Mutating an antibody Fv against FlhA

The target was the flagellar biosynthesis protein FlhA from Paracoccus alkanivorans, possibly a single domain of it.

Target sequence: MEALQLHPAWEAEFVKSDGETGRGGGGAITPALSGKLTEAVRKALAENLSSRVVILAPDHRRRMIRAVLASNGIATPVIGLEEVDTSADLHLAGTVQAA

Starting Fv, numbered sequentially along each chain: VH: EVKLLESGGGLVQPGGSQKLSCAASGFTFSDFWMSWVRQAPGKGLEWIGEIKPDGSTINYTPSLKDKFIISRDNAKNTLYLQMSKVRSEDTALYYCARNYLRSLDYWGQGTTLTVSS VL: DIVMTQAAFSNPVTLGTSASISCRSSKSFENLIAKMALYWYLQKPGQSPQLLIYQGTILHSGVPDRFSSSGSGTDFTLRISRVEAEDVGVYYCAQSAQKPPTFGGGTKLEIK

Predicted structure:
């Protein structure tokens, strides 16, 4: 199973959005950031042709990211890194870049 | 901005019980796994355990499982560590810490538990 | 439990030179995700620990780029280029590849 990791730089963007929306971790993000995240994920998926791809994210952002992707028609599973069993057969295939 | 403040330490008799608290601010506490770590005087760090954001899963170092109870109150932004039957080797500085990407990215200052003989 | 082994002391270093701190695990981290579960912490004198490096090689916010981490399998190394006085303290490696997470015993960095 292949994994696409959210680049750690995304956290700065999410924190900025938290200040603008008054929510942290699991709340809504700005429409602009939602679009940016969606397009970055689409680009990373297009660069990876595997049929078994998951997105690795910080656990506290997992629910929000899944909701954003689902609302934009992306069914790729999102897994929190805190929940990953290291015996799982996961390979890092790429990174969802913030820039 | 992220702040963690432990309290509830002090002097405890052998065989006694104690409950430590960790007050959290500067982040959405209910979204994060949280951990307890201790450090005996002059010694290294020992991970005690962790608790899931909704409290449904609690993991401990196996040798410490029956001594400690971790809980949280998300309405009060507070993490707890309950100890029972304390012994002299439980004398330590007790830290709470926030989990981030399986790391502990912010730590409190710690609260000292001293078990007198 | 996975045991993380560190020497208790580094060789004292001269300011401005490089230092290396070694860490060895009792089990190999061969899975890429498991490799990403290696961390480094610094505890400065009289302070609580602080995260330096997470997910194997990524610097935590505010950590200077003169810190780096490398290694694989069972052997890992933290490197500090151009050591500064503020780098004094005890460096802990840690793993959370397998529960329970475990810390190394710590390596004290001393300035000559």
């Amino acid at each position: 199973m292949e994994a696409l990791q959210l680049h750690p730089a995304w956290e700065a963007e999410f924190v900025k959005s938290d200040g603008e929306t008054g929510r942290g971790g699991g709340g809504a993000i700005t429409p602009a950031l939602s679009g940016k995240l969606t397009e970055a994920v689409r680009k990373a998926l297009a660069e990876n042709l595997s049929s078994r791809v998951v997105i690795l994210a910080p656990d506290h952002r997992r629910r929000m990211i899944r909701a954003v992707l689902a609302s934009n028609g992306i069914a790729t599973p999102v897994i929190g890194l805190e929940e990953v069993d290291t015996s799982a057969d996961l390979h890092l295939a790429g990174t969802v870049q913030a820039a | 901005e992220v702040k963690l403040l432990e309290s509830g330490g002090g002097l405890v008799q052998p065989g006694g019980s104690q409950k430590l608290s960790c007050a959290a601010s500067g982040f959405t506490f209910s979204d994060f796994w949280m951990s307890w770590v201790r450090q005996a005087p002059g010694k290294g760090l020992e991970w005690i355990g962790e608790i899931k954001p909704d409290g449904s899963t609690i993991n401990y170092t196996p040798s410490l499982k029956d001594k400690f109870i971790i809980s949280r109150d998300n309405a009060k932004n507070t993490l707890y560590l309950q100890m029972s039957k304390v012994r002299s080797e439980d004398t330590a500085l007790y830290y709470c810490a926030r989990n981030y990407l399986r790391s502990l990215d912010y730590w409190g200052q710690g609260t000292t538990l001293t078990v007198s003989s | 439990d996975i045991v993380m082994t560190q020497a208790a002391f580094s060789n004292p270093v001269t300011l401005g030179t490089s230092a290396s701190i070694s860490c060895r695990s009792s089990k190999s981290f061969e899975n890429l995700i498991a490799k990403m579960a290696l961390y480094w912490y610094l505890q400065k004198p009289g302070q609580s620990p602080q995260l330096l490096i997470y997910q194997g090689t990524i610097l935590h916010s505010g950590v200077p780029d003169r810190f780096s981490s490398s290694g694989s399998g069972t052997d890992f190394t933290l490197r500090i280029s151009r050591v500064e006085a503020e780098d004094v303290g005890v460096y802990y490696c840690a793993q959370s590849a397998q529960k329970p997470p475990t810390f190394g015993g710590g390596t004290k960095l001393e300035i000559k």

Nothing was measured in a laboratory, so every structure and every effect described here is a computed prediction.

The first mutant was heavy-chain Tyr100Asn/Arg102Val, both in CDR-H3. Tyr100 had rested against target Glu11, Pro58 and His60, while Arg102 had touched target Leu81 and hydrogen-bonded to the backbone of Leu81 and Val84. The pair was annotated as affinity-reducing in the prediction, and the starting design remained the running best. No reliable pose emerged. Losing the aromatic ring, the hydrogen-bond donor or both could have been responsible.

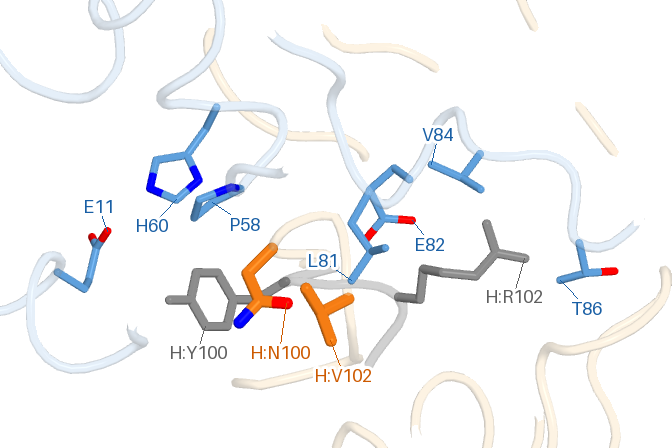
Heavy-chain Tyr100Asn/Arg102Val laid onto the earlier pose near target Pro58, His60 and Leu81, with old side chains gray, new ones orange and target residues blue. Dashes in these pictures mark polar contacts in a single prediction; the description keeps to bonds found in a majority of the models.

Heavy-chain Arg102Tyr changed only the residue that bonded to the backbone of target Leu81 and Val84. From what the model said, it likely diminished binding, and it was dropped. The model could not place this mutant with confidence. A rigid phenol probably could not reach backbone carbonyls as the flexible arginine had.

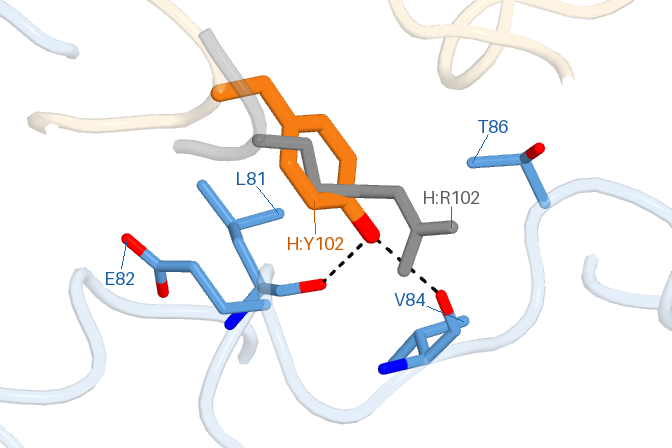
Heavy-chain Arg102Tyr beside target Leu81, Glu82 and Val84.

Heavy-chain Asp31His altered a CDR-H1 residue that had lain against target Gly25 and His60. Introducing it increased the predicted affinity, making this the running best. His31 kept only the His60 contact, where ring-against-ring packing may have helped. Farther away, light-chain Leu32 gained target Leu90 and His91, and light-chain Ile33 gained target Val84, so the benefit may not have been local.

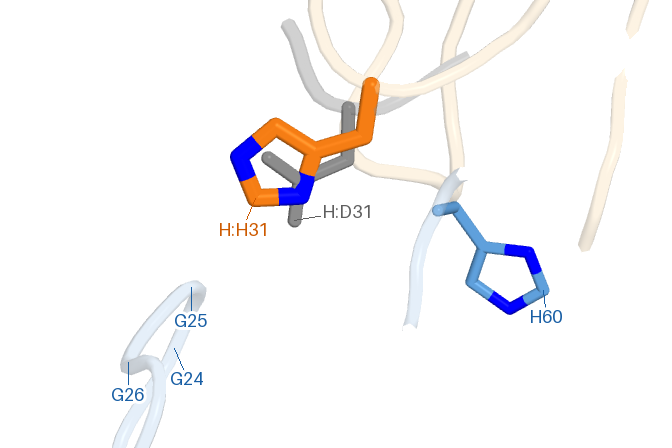
Heavy-chain Asp31His beside target Gly25 and His60.

The next mutant combined heavy-chain Tyr100Arg with light-chain Leu32Phe. Tyr100 had covered target Glu11, Pro58 and His60, and Leu32, in CDR-L1, had met target Leu90, His91 and Leu92. Weaker binding was computed, and neither mutation was kept. With no dependable pose, a charge beside the proline could not be separated from extra bulk at the loop as the cause.

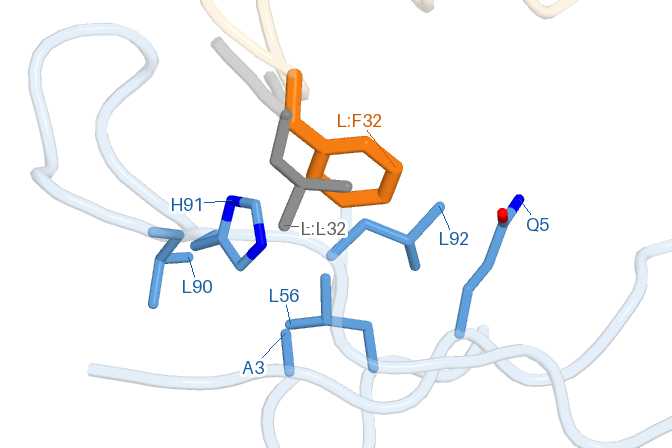
Light-chain Leu32Phe beside target Leu90, His91 and Leu92.

Heavy-chain His31Asn was paired with light-chain Gln98Ala. His31 had leaned on target His60, whereas Gln98, in CDR-L3, had only grazed target Thr86. Placed in the running best, the pair seemed unfavorable to modelled binding and was discarded. Its pose was uncertain. Removing the histidine ring was a plausible cause, but the alanine could also have contributed.

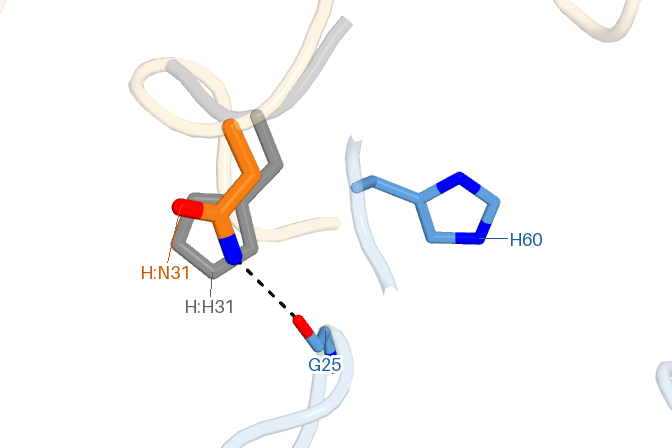
Heavy-chain His31Asn beside target Gly25 and His60.

Light-chain Leu32Asp put a short acid where leucine had touched target Leu90, His91 and Leu92. The computed annotation was affinity-enhancing, and the mutant became the running best. Asp32 stayed against Leu92 and hydrogen-bonded to its backbone. Heavy-chain Arg102 lost its packing on target Leu81, and light-chain Ile33 lost target Val84. Pairing a carboxylate with an exposed backbone amide apparently outweighed those losses.

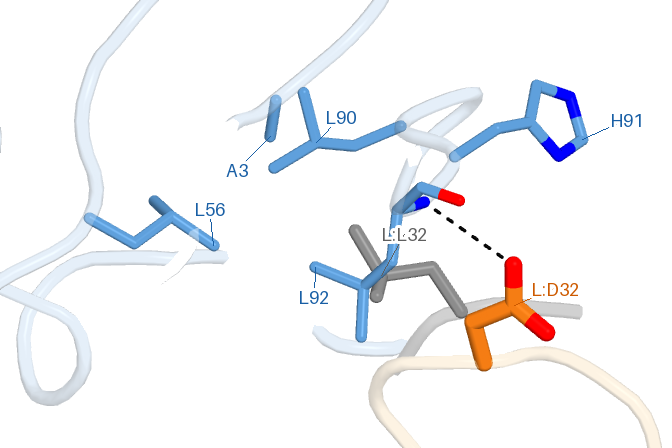
Light-chain Leu32Asp beside target Leu90, His91 and Leu92.

Heavy-chain Tyr100Phe came with light-chain Ile33Met. Tyr100 had contacted target Glu11, Pro58 and His60, and Ile33 had contacted target Thr86 and Leu90. According to the model, the pair likely had no effect on binding, so the running best stood. Phe100 kept the same partners, suggesting that the hydroxyl was dispensable, and Met33 traded Thr86 for target Leu81. Heavy-chain Trp33 gained target Glu83, while heavy-chain Thr28 lost a hydrogen bond to the backbone of target Gly24.

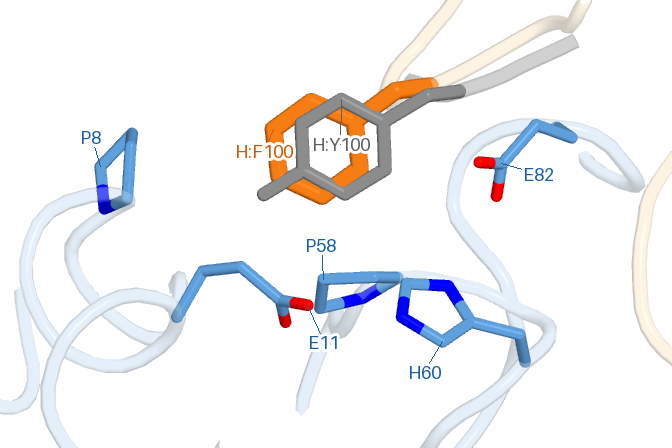
Heavy-chain Tyr100Phe beside target Glu11, Pro58 and His60.

Light-chain Ile33Met was then tried alone, replacing the branched side chain that sat against target Thr86 and Leu90. Introducing it left the predicted affinity about unchanged, and it was not adopted. Met33 touched only Leu90. Here one nonpolar side chain seemed to serve as well as the other.

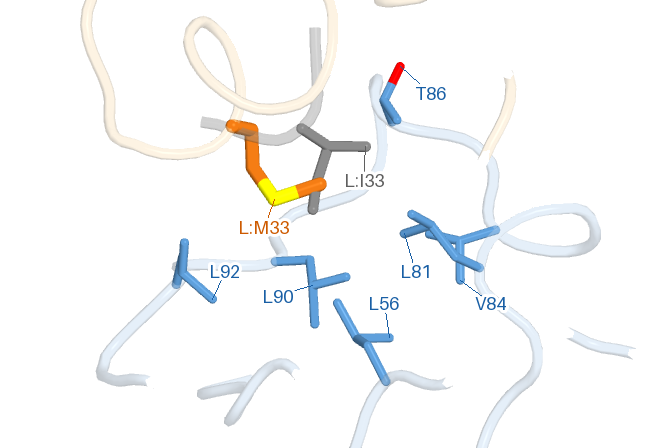
Light-chain Ile33Met beside target Thr86 and Leu90.

Heavy-chain Leu101Phe/Arg102Tyr placed aromatic rings side by side in CDR-H3. Leu101 had nestled against target Pro58 and Leu81, with its backbone hydrogen-bonded to target Glu82, and Arg102 had held the backbone of target Leu81 and Val84. Much weaker binding was computed, and the mutant was set aside. No trustworthy pose was found. Arg102Tyr had already been unfavorable alone, and the phenylalanine may have added crowding.

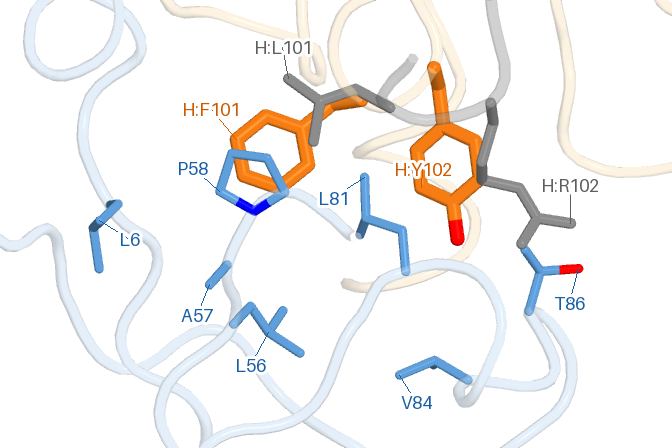
Heavy-chain Leu101Phe/Arg102Tyr beside target Pro58, Leu81 and Val84.

Heavy-chain Arg102His was joined by the light-chain framework mutation Tyr54Leu. Arg102 had bonded to the backbone of target Leu81 and Val84, while Tyr54 had just brushed target Pro8. In the running best, the pair seemed inconsequential for predicted binding and was not carried forward. His102 kept the Leu81 hydrogen bond and lay against target Leu81 and Glu82; Leu54 made no lasting contact. Histidine, also a nitrogen donor, could apparently cover part of the arginine's role.

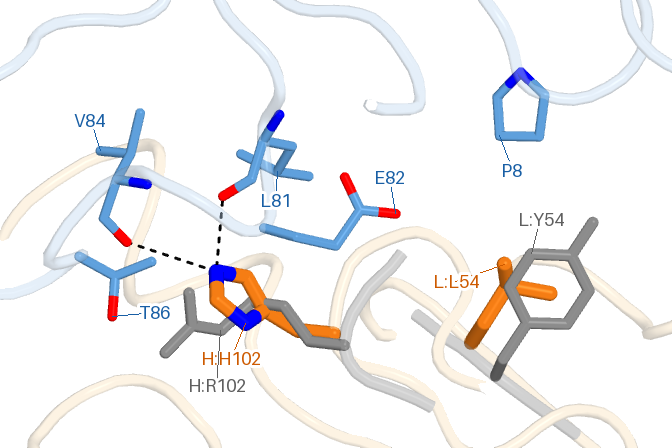
Heavy-chain Arg102His and light-chain Tyr54Leu with target Pro8, Leu81, Glu82 and Val84.

Light-chain Tyr54Leu by itself removed the ring that had skimmed target Pro8. Its predicted annotation was affinity-neutral, and the running best stayed. Leu54 again had no consistent partner on the target, suggesting that the tyrosine's glancing contact had been worth little.

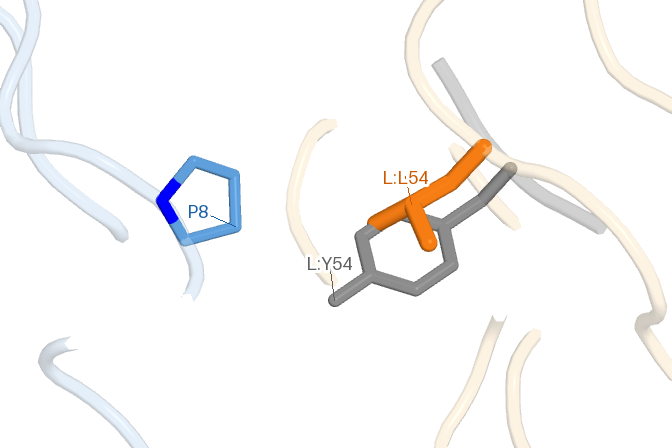
Light-chain Tyr54Leu near target Pro8.

Light-chain Ile33Arg brought a positive charge to the position touching target Thr86 and Leu90. By the model's account, it likely diminished binding sharply, and it was rejected. The complex had no well-defined pose. Because isoleucine and methionine were both tolerated, the probable cost was burying a long, charged group against a largely nonpolar patch.

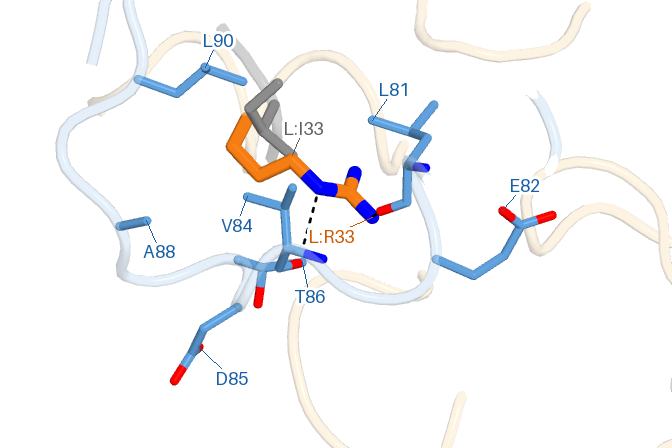
Light-chain Ile33Arg beside target Val84, Thr86 and Leu90.

Light-chain Tyr54Lys/Ala97Ser changed the marginal contact with target Pro8 and a CDR-L3 residue whose backbone hydrogen-bonded to target Thr86. Introducing the pair decreased the predicted affinity, so the running best was retained. Lys54 found no stable partner and Ser97 kept the backbone bond. Heavy-chain Arg102 even regained packing on target Leu81, and light-chain Ile33 reached target Leu56. These contacts did not explain the decline.

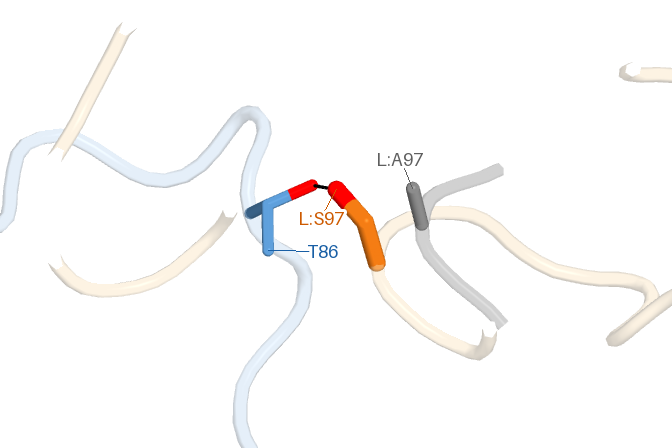
Light-chain Ala97Ser beside target Thr86.

Heavy-chain Tyr100Phe was next combined with light-chain Tyr54Leu. The heavy-chain tyrosine had lain on target Glu11, Pro58 and His60, and the light-chain one had scarcely reached target Pro8. Tighter binding was computed, and both mutations entered the running best. Phe100 kept its partners and added Pro8, which Leu54 now also packed against, although heavy-chain Trp33 lost target Glu82. Neither mutation had helped in earlier mutants, so they may have worked together to form a nonpolar seat for the proline.

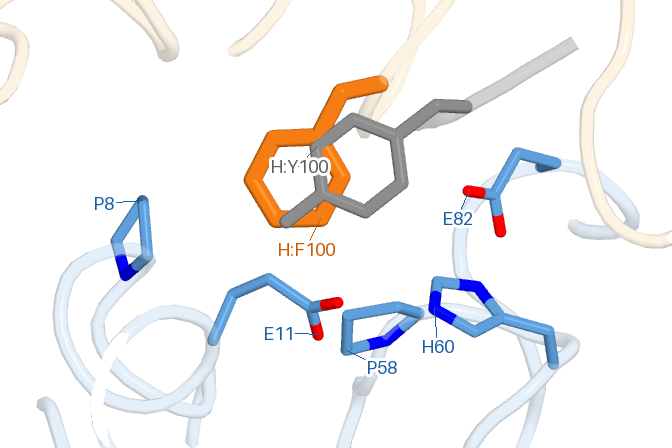
Heavy-chain Tyr100Phe beside target Pro8, Glu11, Pro58 and His60.

Heavy-chain Leu101His replaced a leucine that by then touched target Pro8, Pro58 and Leu81 and bonded through its backbone to target Glu82. The mutation seemed strongly unfavorable to modelled binding and was not kept. Yet His101 preserved all those contacts, and the gains elsewhere included a salt bridge from heavy-chain Lys52 to target Glu83. Light-chain Asp32 lost its bond to the backbone of target Leu92, and light-chain Met36 lost target Leu81. Burying a polar ring among prolines and leucine may have been costly in a way that contacts alone did not show.

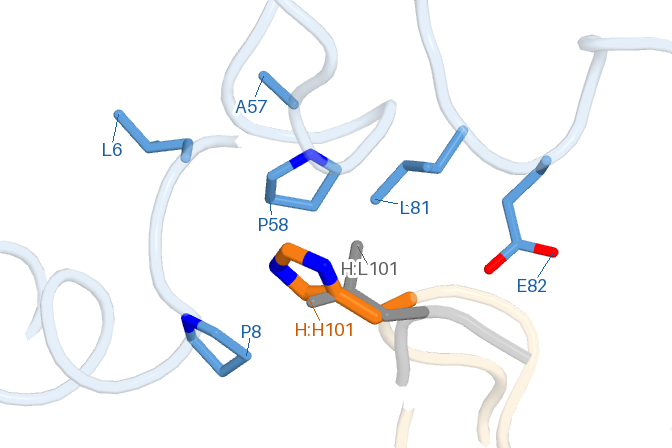
Heavy-chain Leu101His beside target Pro8, Pro58 and Leu81.

Heavy-chain Arg102Ser was tested with light-chain Asn31His. Both original residues had hydrogen-bonded to the target's backbone, Arg102 at Leu81 and Val84, and Asn31 at Thr86. The prediction marked the pair as strongly affinity-reducing, and it was dropped. The model settled on no convincing pose. Serine was probably too short to replace the arginine, though the histidine's share of the loss was unknown.

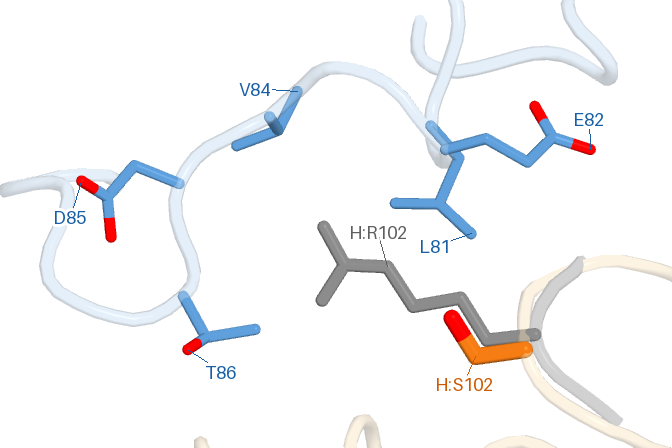
Heavy-chain Arg102Ser laid onto the earlier pose beside target Leu81 and Val84.

Light-chain Ile33Met/Ala97Val changed the side chain against target Thr86 and Leu90 and the residue whose backbone bonded to Thr86. From what the model said, the pair likely enhanced binding, and it became the running best. Met33 spread across target Leu56, Val84, Thr86 and Leu90, Val97 kept the backbone bond, and light-chain Met36 lost target Leu81. Fuller nonpolar packing was a plausible reason. However, Ile33Met had been neutral in an earlier background and valine was never tried alone, so neither could take sole credit.

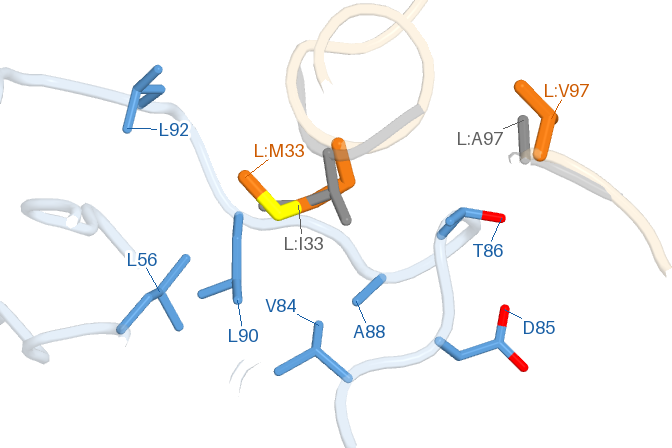
Light-chain Ile33Met/Ala97Val beside target Leu56, Val84, Thr86 and Leu90.

Heavy-chain Arg102His was paired with light-chain Asn31Gly. Arg102 had been bonded to the backbone of target Leu81 and Val84, and Asn31 to that of target Thr86. Introducing the pair greatly decreased the predicted affinity, leaving the running best in place. His102 only rested against target Glu82, and Gly31 made no persistent contact. Histidine had been tolerated when it kept a backbone bond and Asn31 was present, so the combined loss of anchors probably mattered.

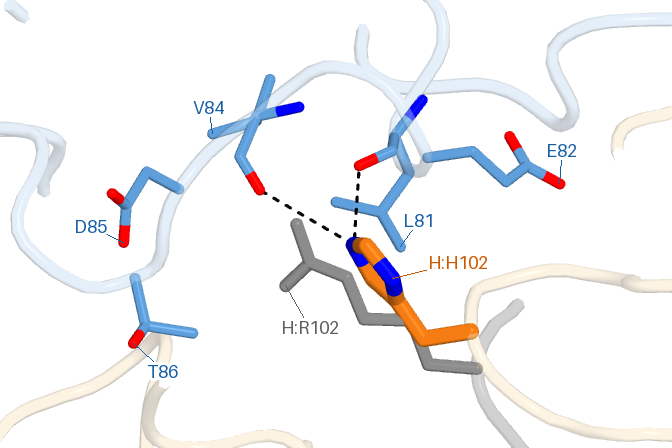
Heavy-chain Arg102His beside target Leu81, Glu82 and Val84.

The best design overall carried heavy-chain Asp31His/Tyr100Phe and light-chain Leu32Asp/Ile33Met/Tyr54Leu/Ala97Val. It had a confidently modelled interface and was predicted to bind far better than the starting Fv.

Final sequences: VH: EVKLLESGGGLVQPGGSQKLSCAASGFTFSHFWMSWVRQAPGKGLEWIGEIKPDGSTINYTPSLKDKFIISRDNAKNTLYLQMSKVRSEDTALYYCARNFLRSLDYWGQGTTLTVSS VL: DIVMTQAAFSNPVTLGTSASISCRSSKSFENDMAKMALYWYLQKPGQSPQLLILQGTILHSGVPDRFSSSGSGTDFTLRISRVEAEDVGVYYCAQSVQKPPTFGGGTKLEIK

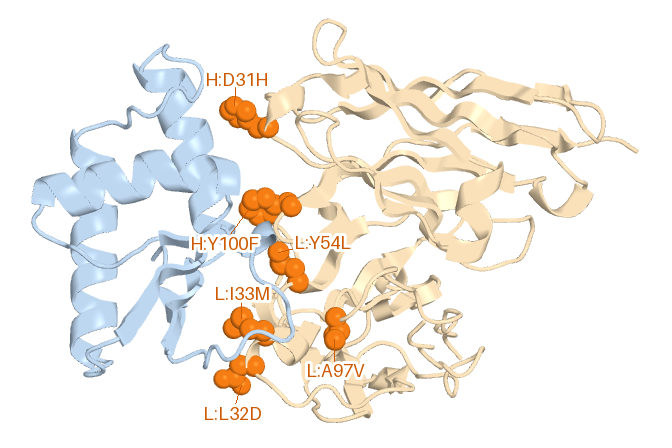
The whole final complex, with the target pale blue, the binder pale orange and side chains that differ from the start as orange spheres.

The predictions favored nonpolar packing flanked by hydrogen bonds to the target's backbone. Target Pro8, Pro58 and Leu81 were best served by an aromatic ring at heavy-chain position 100 and leucine at 101, with light-chain Leu54 helping only alongside Phe100. Heavy-chain His31 and Phe32 covered target His60. The patch around target Leu56, Val84 and Leu90 suited a nonpolar residue at light-chain position 33, ideally methionine accompanied by Val97.

The favored polar anchors were heavy-chain Arg102 for the backbone of target Leu81 and Val84, light-chain Asn31 and the backbone of light-chain residue 97 for target Thr86, and light-chain Asp32 for target Leu92. The clearest substitutions to avoid were histidine at heavy-chain 101, tyrosine at heavy-chain 102 and arginine at light-chain 33. On the weaker evidence of paired mutations, the predictions also disfavored removing the ring at heavy-chain 100, shortening heavy-chain Arg102 to serine or valine, and replacing Arg102 and light-chain Asn31 together.